# An antibody Fv against a halobacterial output domain

The binder covered a helical surface of a Halobacterial output domain-containing protein from Halobacteriales, together with a neighbouring loop. This surface mixed hydrophobic side chains with acidic ones.

Target sequence: MDRQPTYDPTTDTYLTTFSPTDTAASIAVVAALTDVRHCSTTDLEPLYDGLDTDALDALVDGAGPSLEVRFSVDGFGVLVTSTGRIEVTPPE

Starting Fv: VH: EVQLQQSGADLVKPGASVKLSCTASGFTITLLVSHWVKQRPEQGLEWIGRIIALIGSTKYDPKFQGKATITTDTSSNTAYLQLSSLTSEDTAVYYCASQRVTKRSRILYWGQGTSVTVSS VL: DIQMTQSPASLSASVGETVTITCRASGNINNNLAWYQQKQGKSPQLLVYSASNLADGVPSRFSGSGSGTQYSLKINSLQPEDFGSYYCQHLYGYPATFGGGTKLEIK

Folding the sequences together gives this model.
Amino acid sequence: MDRQPTYDPTTDTYLTTFSPTDTAASIAVVAALTDVRHCSTTDLEPLYDGLDTDALDALVDGAGPSLEVRFSVDGFGVLVTSTGRIEVTPPE
Amino acid sequence: EVQLQQSGADLVKPGASVKLSCTASGFTITLLVSHWVKQRPEQGLEWIGRIIALIGSTKYDPKFQGKATITTDTSSNTAYLQLSSLTSEDTAVYYCASQRVTKRSRILYWGQGTSVTVSS
Amino acid sequence: DIQMTQSPASLSASVGETVTITCRASGNINNNLAWYQQKQGKSPQLLVYSASNLADGVPSRFSGSGSGTQYSLKINSLQPEDFGSYYCQHLYGYPATFGGGTKLEIK
């Protein structure tokens, strides 16, 4: 169930979770974007071209429980937390 | 169940290059972290590097920068290790090993190894 | 980069004995440590992940412990099939280096 996002109409966001001990933040973000775009992982083009995946993973792995990182990928807004929460906002 | 099948033994001359393959079955290589490991005769394991096709990311041990090139071909579900400018120090067994991208704490799947012999 | 120092390099023990192999990391690896067994002529096989979790099918006489920079693999009641080489590896970032290995010989 961790790969099926939940839509929140109040904020126009798609919410998903991952376990930081099991999955790197960069992997979880790519999976979330794939799900929101309705792409299969085998058809995935790099959605994160402007994202430094090593830097993101180092931040999340080294952080305490209050870290939030916000950025954009292909017009999608992305929030990822050190506790394993991802919010994706579609482009306007 | 993931299974990794490696290419057969190679006998090569100094200065040449070789490209080793590791074909996965039972799971898409796109969702694996694919590692390569070197073991010289009577010696320990050396981590060479890894590739994650999903995010287009490669990492190498600095010892293998310029020596090793790791690639994937998702259409054939295969990871590759290319070794360049071979010397006798490259004579070893090379293993591919993988973990699922969602199980990053455990490298569970290992190929049978490929023997490379660099003859003078 | 984190280096793994594994000891002893070789060890002889009798069936039924208890042995301990240790690994020291040059920096904190936060329990991101794996142990492998490699029998002669075979591929390595995962024994322990995340410092203390046994991989599926591994006998309970194997146990991993430690934290920070110090980690151990313990084999209780050594069996003839435990003969072989053992390696630690850290998985706390890259390069994901191995320890030098321990060759376990049965007397």

Residues are numbered sequentially along each chain, not by an antibody scheme, and binder residues are labelled heavy or light. All structures and effects on binding were computational calls from a structure prediction model, not measurements.

At the start, heavy L54 and I55 in CDR-H2 lay against target I27 and V30, and heavy K59 paired with target D54. CDR-H3 ran along the target loop from P20 to A24. Each mutant was built on and compared with the reference, the best design up to that point.

## The CDR-H3 loop

Heavy R100->P replaced an arginine that had no steady contact with the target. Predicted binding was improved, and the mutant became the reference. The proline made no steady contact either, but heavy R104 gained packing against target T21. Proline restricts the backbone, so it may have favored a useful loop shape.

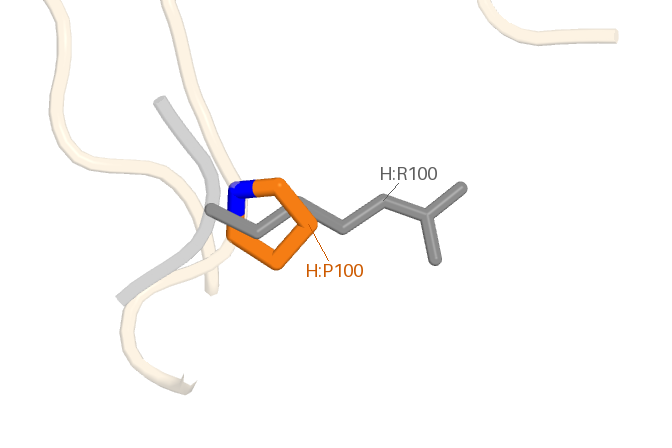
Heavy R100->P, with no target residue close enough to draw; close-ups show the old side chain in gray, the new one in orange and target residues in blue. The close-ups each come from a single predicted structure, whose polar contacts are dashed; the text counts only contacts that most of the models share.

## CDR-H2 and the target helices

Heavy L54->K + heavy K59->Y changed a leucine that packed against target I27, V30 and T41, and a lysine that formed a salt bridge with target D54. The pair was predicted to be strongly deleterious and was dropped. The model could not place this mutant with confidence. A charge on the hydrophobic patch or the loss of the salt bridge could each have been responsible.

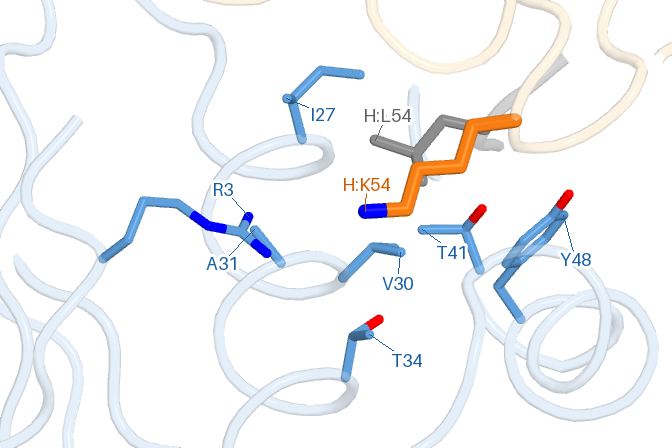
Heavy L54->K, laid onto the reference pose, near target I27, V30, T41 and Y48.

In heavy I55->L + heavy R106->H, the isoleucine had rested on target I27, V30, Y48 and T53, and the CDR-H3 arginine had paired with target D22. These mutations were expected to reduce affinity, so the reference stayed. The Fv adopted a different pose, with heavy L55 on target A31 and D35 and heavy H106 grazing target D43. Leucine branches differently and histidine is mostly uncharged, so either may have loosened the original fit.

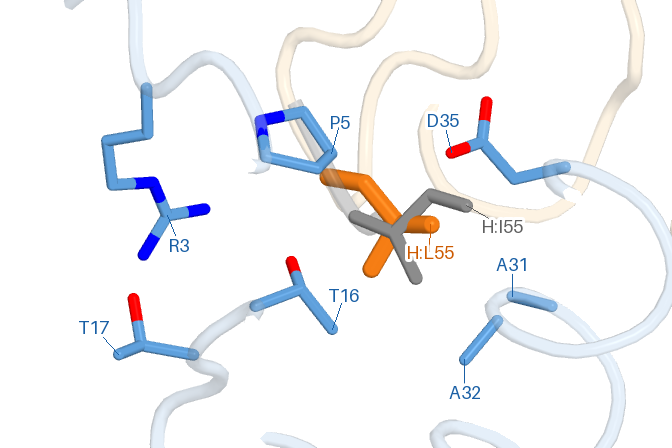
Heavy I55->L, with the old binder laid onto the new pose, near target A31, A32 and D35.

Heavy G56->R added a side chain where glycine had only brushed target Y48. It was predicted to stabilize the complex and was carried forward. The arginine formed a salt bridge with target E45 and lay against Y48, while heavy I55 gained contact with target S26. A long, positive side chain probably suited a spot offering both an aromatic ring and a carboxylate.

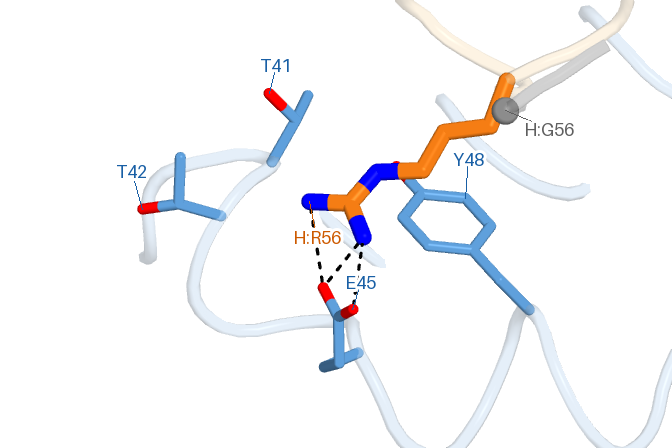
Heavy G56->R beside target T41, T42, E45 and Y48.

## The CDR-H3 tip

Heavy R104->Q altered a residue that hydrogen-bonded to the backbone of target P20 and D22, packed along T21 to A24, and formed a salt bridge with target D61. Predicted binding was sharply reduced, and the arginine was kept. No reliable pose emerged. Glutamine is shorter and neutral, so it presumably could not link the target loop to D61.

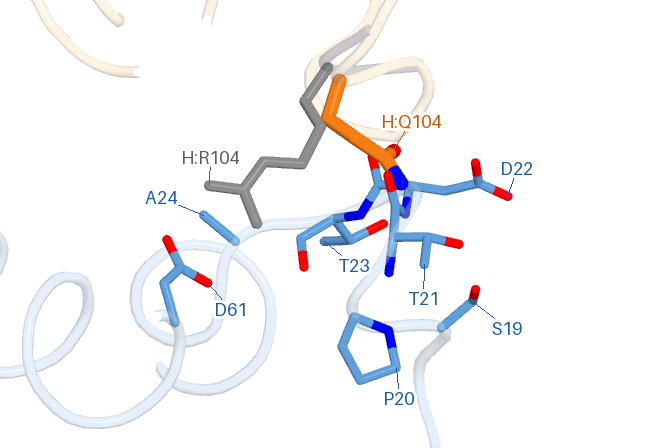
Heavy R104->Q, laid onto the reference pose, by target P20 to A24 and D61.

## The hydrophobic patch and its edges

Heavy L54->F + light N32->R combined a change at the leucine on target I27, V30 and T41 with one at a CDR-L1 asparagine that had no steady contact. The combination was expected to enhance affinity and became the reference. Phenylalanine kept the leucine's contacts, including a backbone hydrogen bond to target Y48, and also reached target A31. Light R32 lightly touched target P20, T21 and D61. The larger ring may have covered the patch better, although neither mutation was tested alone.

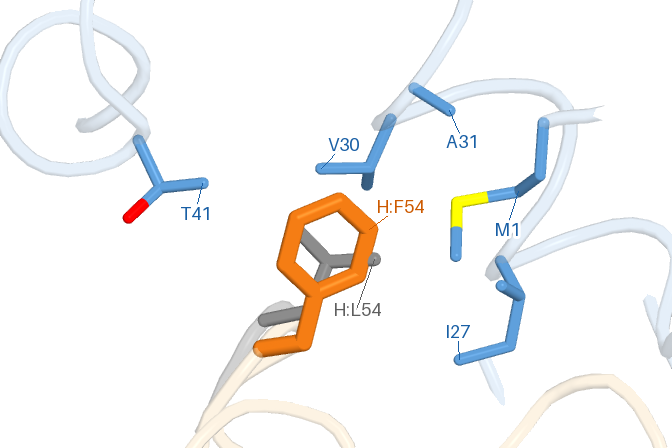
Heavy L54->F among target M1, I27, V30, A31 and T41.

Heavy R56->E reversed the charge of the residue that paired with target E45 and lay on Y48. This was predicted to be harmful and was not kept. The glutamate found no steady partner, heavy F54 lost its hydrogen bond to target Y48, and heavy T102 lost contact with target M1. Repulsion from E45 was a likely cause, consistent with the earlier gain from arginine.

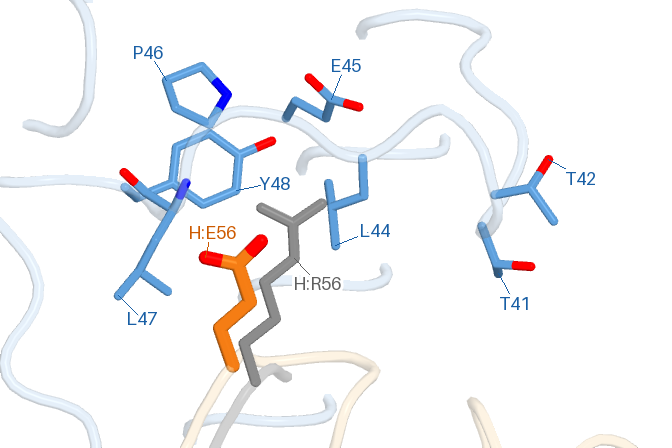
Heavy R56->E near target L44, E45 and Y48.

Heavy I55->Y + heavy R104->W put large aromatics in place of the isoleucine on target S26, I27, V30 and T53 and the arginine spanning the target loop and D61. The pair was predicted to destabilize the complex severely and was discarded. Its pose was too uncertain to interpret. Losing the arginine may have been enough, so little could be concluded about the tyrosine.

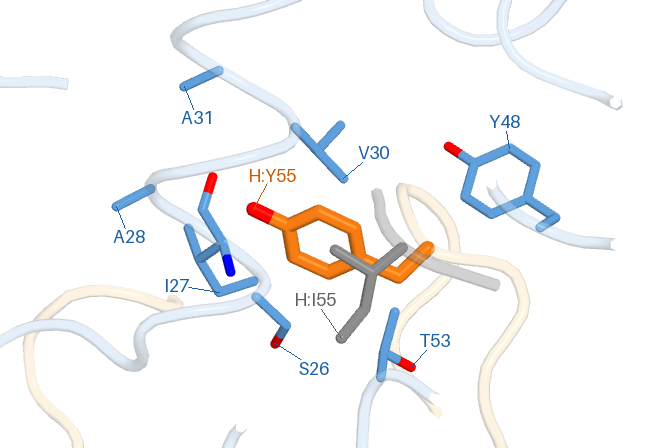
Heavy I55->Y, laid onto the reference pose, near target S26, I27, V30 and T53.

## CDR-H1

Heavy T30->I changed a threonine with no steady target contact. Predicted binding was essentially unchanged, and the reference kept threonine. Isoleucine also stayed clear of the target, which probably left its added hydrophobic surface unused.

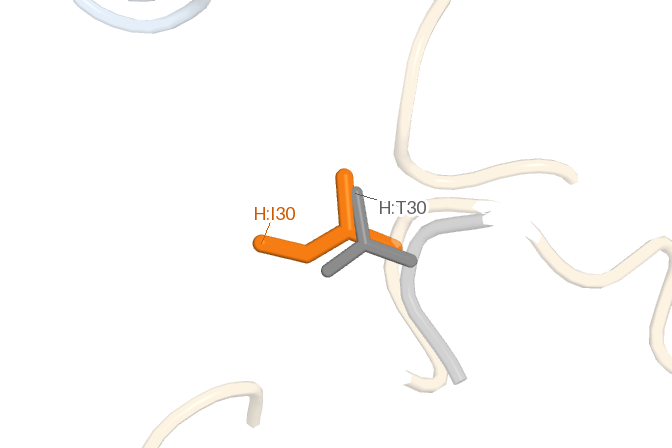
Heavy T30->I, with no target residue close enough to draw.

## CDR-H3 and the target loop

In heavy Q99->N + heavy T102->D, the glutamine had lacked a steady contact and the threonine had packed against target M1. Together they were predicted to be beneficial, and both entered the reference. Heavy N99 still had no steady partner, and heavy D102 only skimmed target M1, D22 and T23. A salt bridge from heavy R50 to target D54 disappeared, as did heavy R104's packing on target T21. The contacts did not explain the gain.

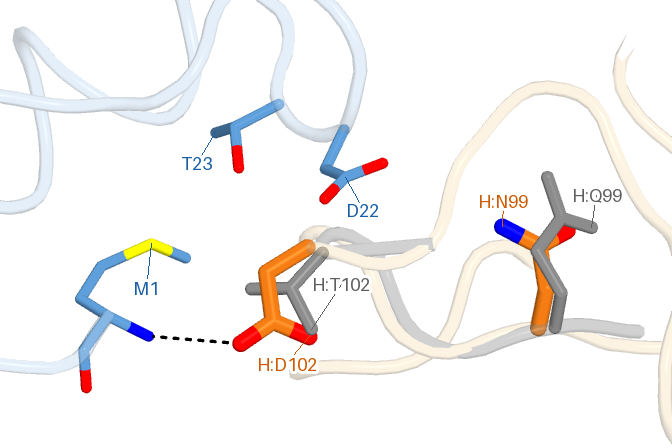
Heavy Q99->N + heavy T102->D, with target M1, D22 and T23.

Heavy R104->M replaced the arginine that engaged target P20, D22 to A24 and D61. It was expected to reduce affinity greatly and was set aside. Methionine kept the backbone hydrogen bond with target D22 and packed on D22 and T23, but lost P20, A24 and D61. New bonds from heavy S105 to target D22 did not compensate. A long side chain was apparently insufficient without the charged, hydrogen-bonding guanidinium group.

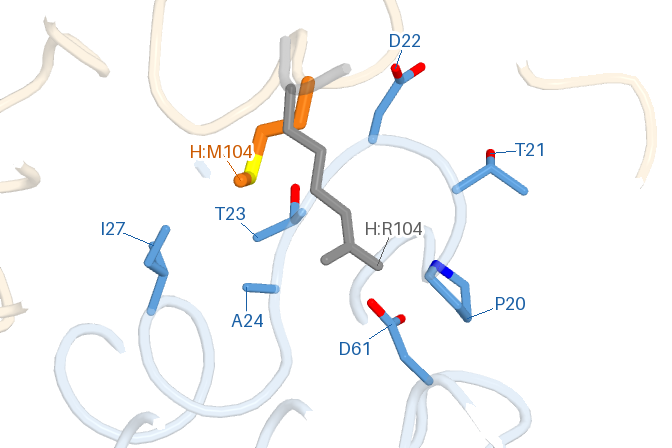
Heavy R104->M by target P20 to A24, I27 and D61.

Heavy F54->I + heavy R104->T shrank both the ring on target I27, V30, A31 and T41 and the arginine between the target loop and D61. Predicted binding was much reduced, leaving the reference in place. The model gave no dependable arrangement. Threonine was probably too short to replace arginine, and the isoleucine's share of the effect remained unknown.

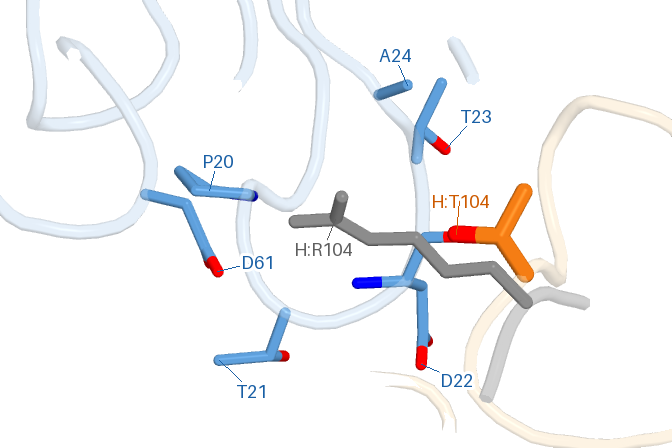
Heavy R104->T by target P20 to A24 and D61.

Heavy R104->S put a small polar residue in place of the same arginine, with its links to target P20, D22 and D61. The mutation was predicted to be very harmful and was rejected. Serine hydrogen-bonded to the backbone of target D22, but the loop packing, the P20 bond and the D61 salt bridge were gone. As with methionine, holding D22 seemed not to be enough.

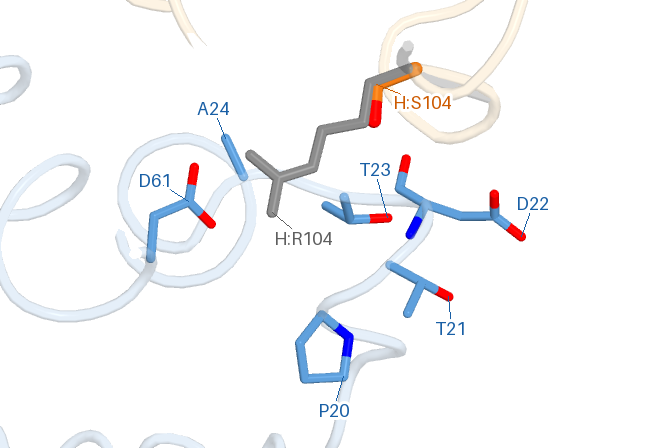
Heavy R104->S by target P20 to A24 and D61.

## CDR-H2 and CDR-L3

Heavy I55->V + light Y92->N trimmed the isoleucine on target S26, I27, V30 and T53 and replaced a tyrosine that hydrogen-bonded to the backbone of target D61. This mutant was predicted to destabilize the complex and was not adopted. Valine reached only target I27 and V30, and light N92 had no steady contact, although heavy R50 regained its salt bridge with target D54. Either shortened side chain could have caused the decline.

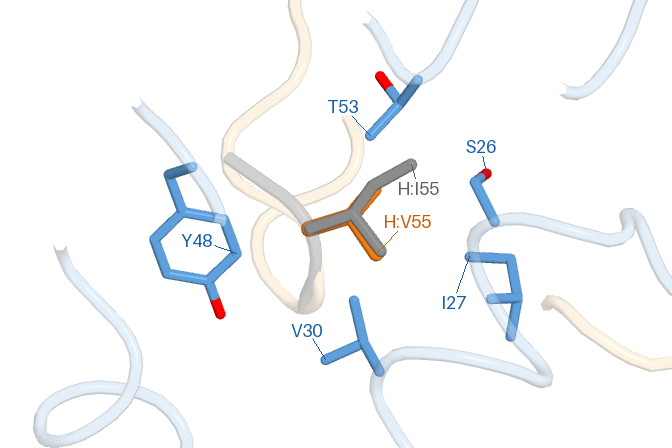
Heavy I55->V near target S26, I27, V30, Y48 and T53.

Heavy I55->P + heavy R56->E changed that same isoleucine and the adjacent arginine on target E45 and Y48. The pair was predicted to be strongly deleterious and was dropped. Proline touched only target V30 and T53, and glutamate had no steady partner. Heavy F54 gained contact with target E45 but lost I27, A31 and its bond to Y48. Glutamate alone had cost less in an earlier reference, so proline may have added to the damage by distorting CDR-H2.

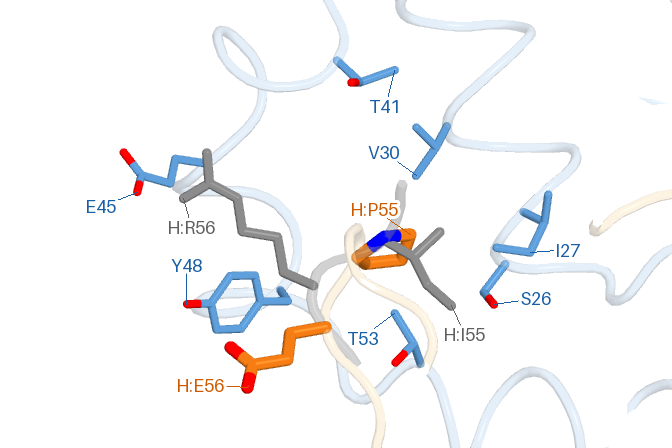
Heavy I55->P + heavy R56->E near target I27, V30, E45, Y48 and T53.

## The resulting interface

The best design carried heavy L54->F + heavy G56->R + heavy Q99->N + heavy R100->P + heavy T102->D + light N32->R. Its predicted binding was greatly improved over the start, and its interface was modelled with confidence.

Final Fv: VH: EVQLQQSGADLVKPGASVKLSCTASGFTITLLVSHWVKQRPEQGLEWIGRIIAFIRSTKYDPKFQGKATITTDTSSNTAYLQLSSLTSEDTAVYYCASNPVDKRSRILYWGQGTSVTVSS VL: DIQMTQSPASLSASVGETVTITCRASGNINNRLAWYQQKQGKSPQLLVYSASNLADGVPSRFSGSGSGTQYSLKINSLQPEDFGSYYCQHLYGYPATFGGGTKLEIK

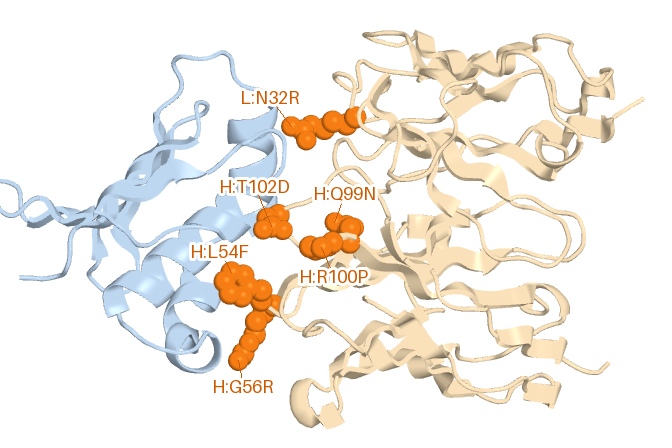
The final complex, with the target in pale blue, the binder in pale orange and side chains that differ from the start as orange spheres.

The predictions most clearly favored arginine at heavy 104, joining the target's P20 to A24 loop to D61. Every mutant lacking it fared far worse, including the single changes to glutamine, methionine and serine.

On the patch around target I27 and V30, they favored hydrophobic side chains: phenylalanine at heavy 54 and isoleucine at heavy 55, although both positions were only varied alongside other mutations. At heavy 56 they favored arginine, facing target E45 and Y48, over glycine or glutamate. Proline at heavy 100 was predicted to help without a steady contact of its own.

The favored design also retained heavy K59 on target D54, heavy R106 on target D22 and light Y92 on the backbone of target D61, none of them tested alone. Overall, the predictions favored a hydrophobic centre flanked by long, positive side chains. They argued against replacing heavy R104, placing an acid opposite target E45 and, more tentatively, reshaping heavy I55 or putting a charge on the hydrophobic patch.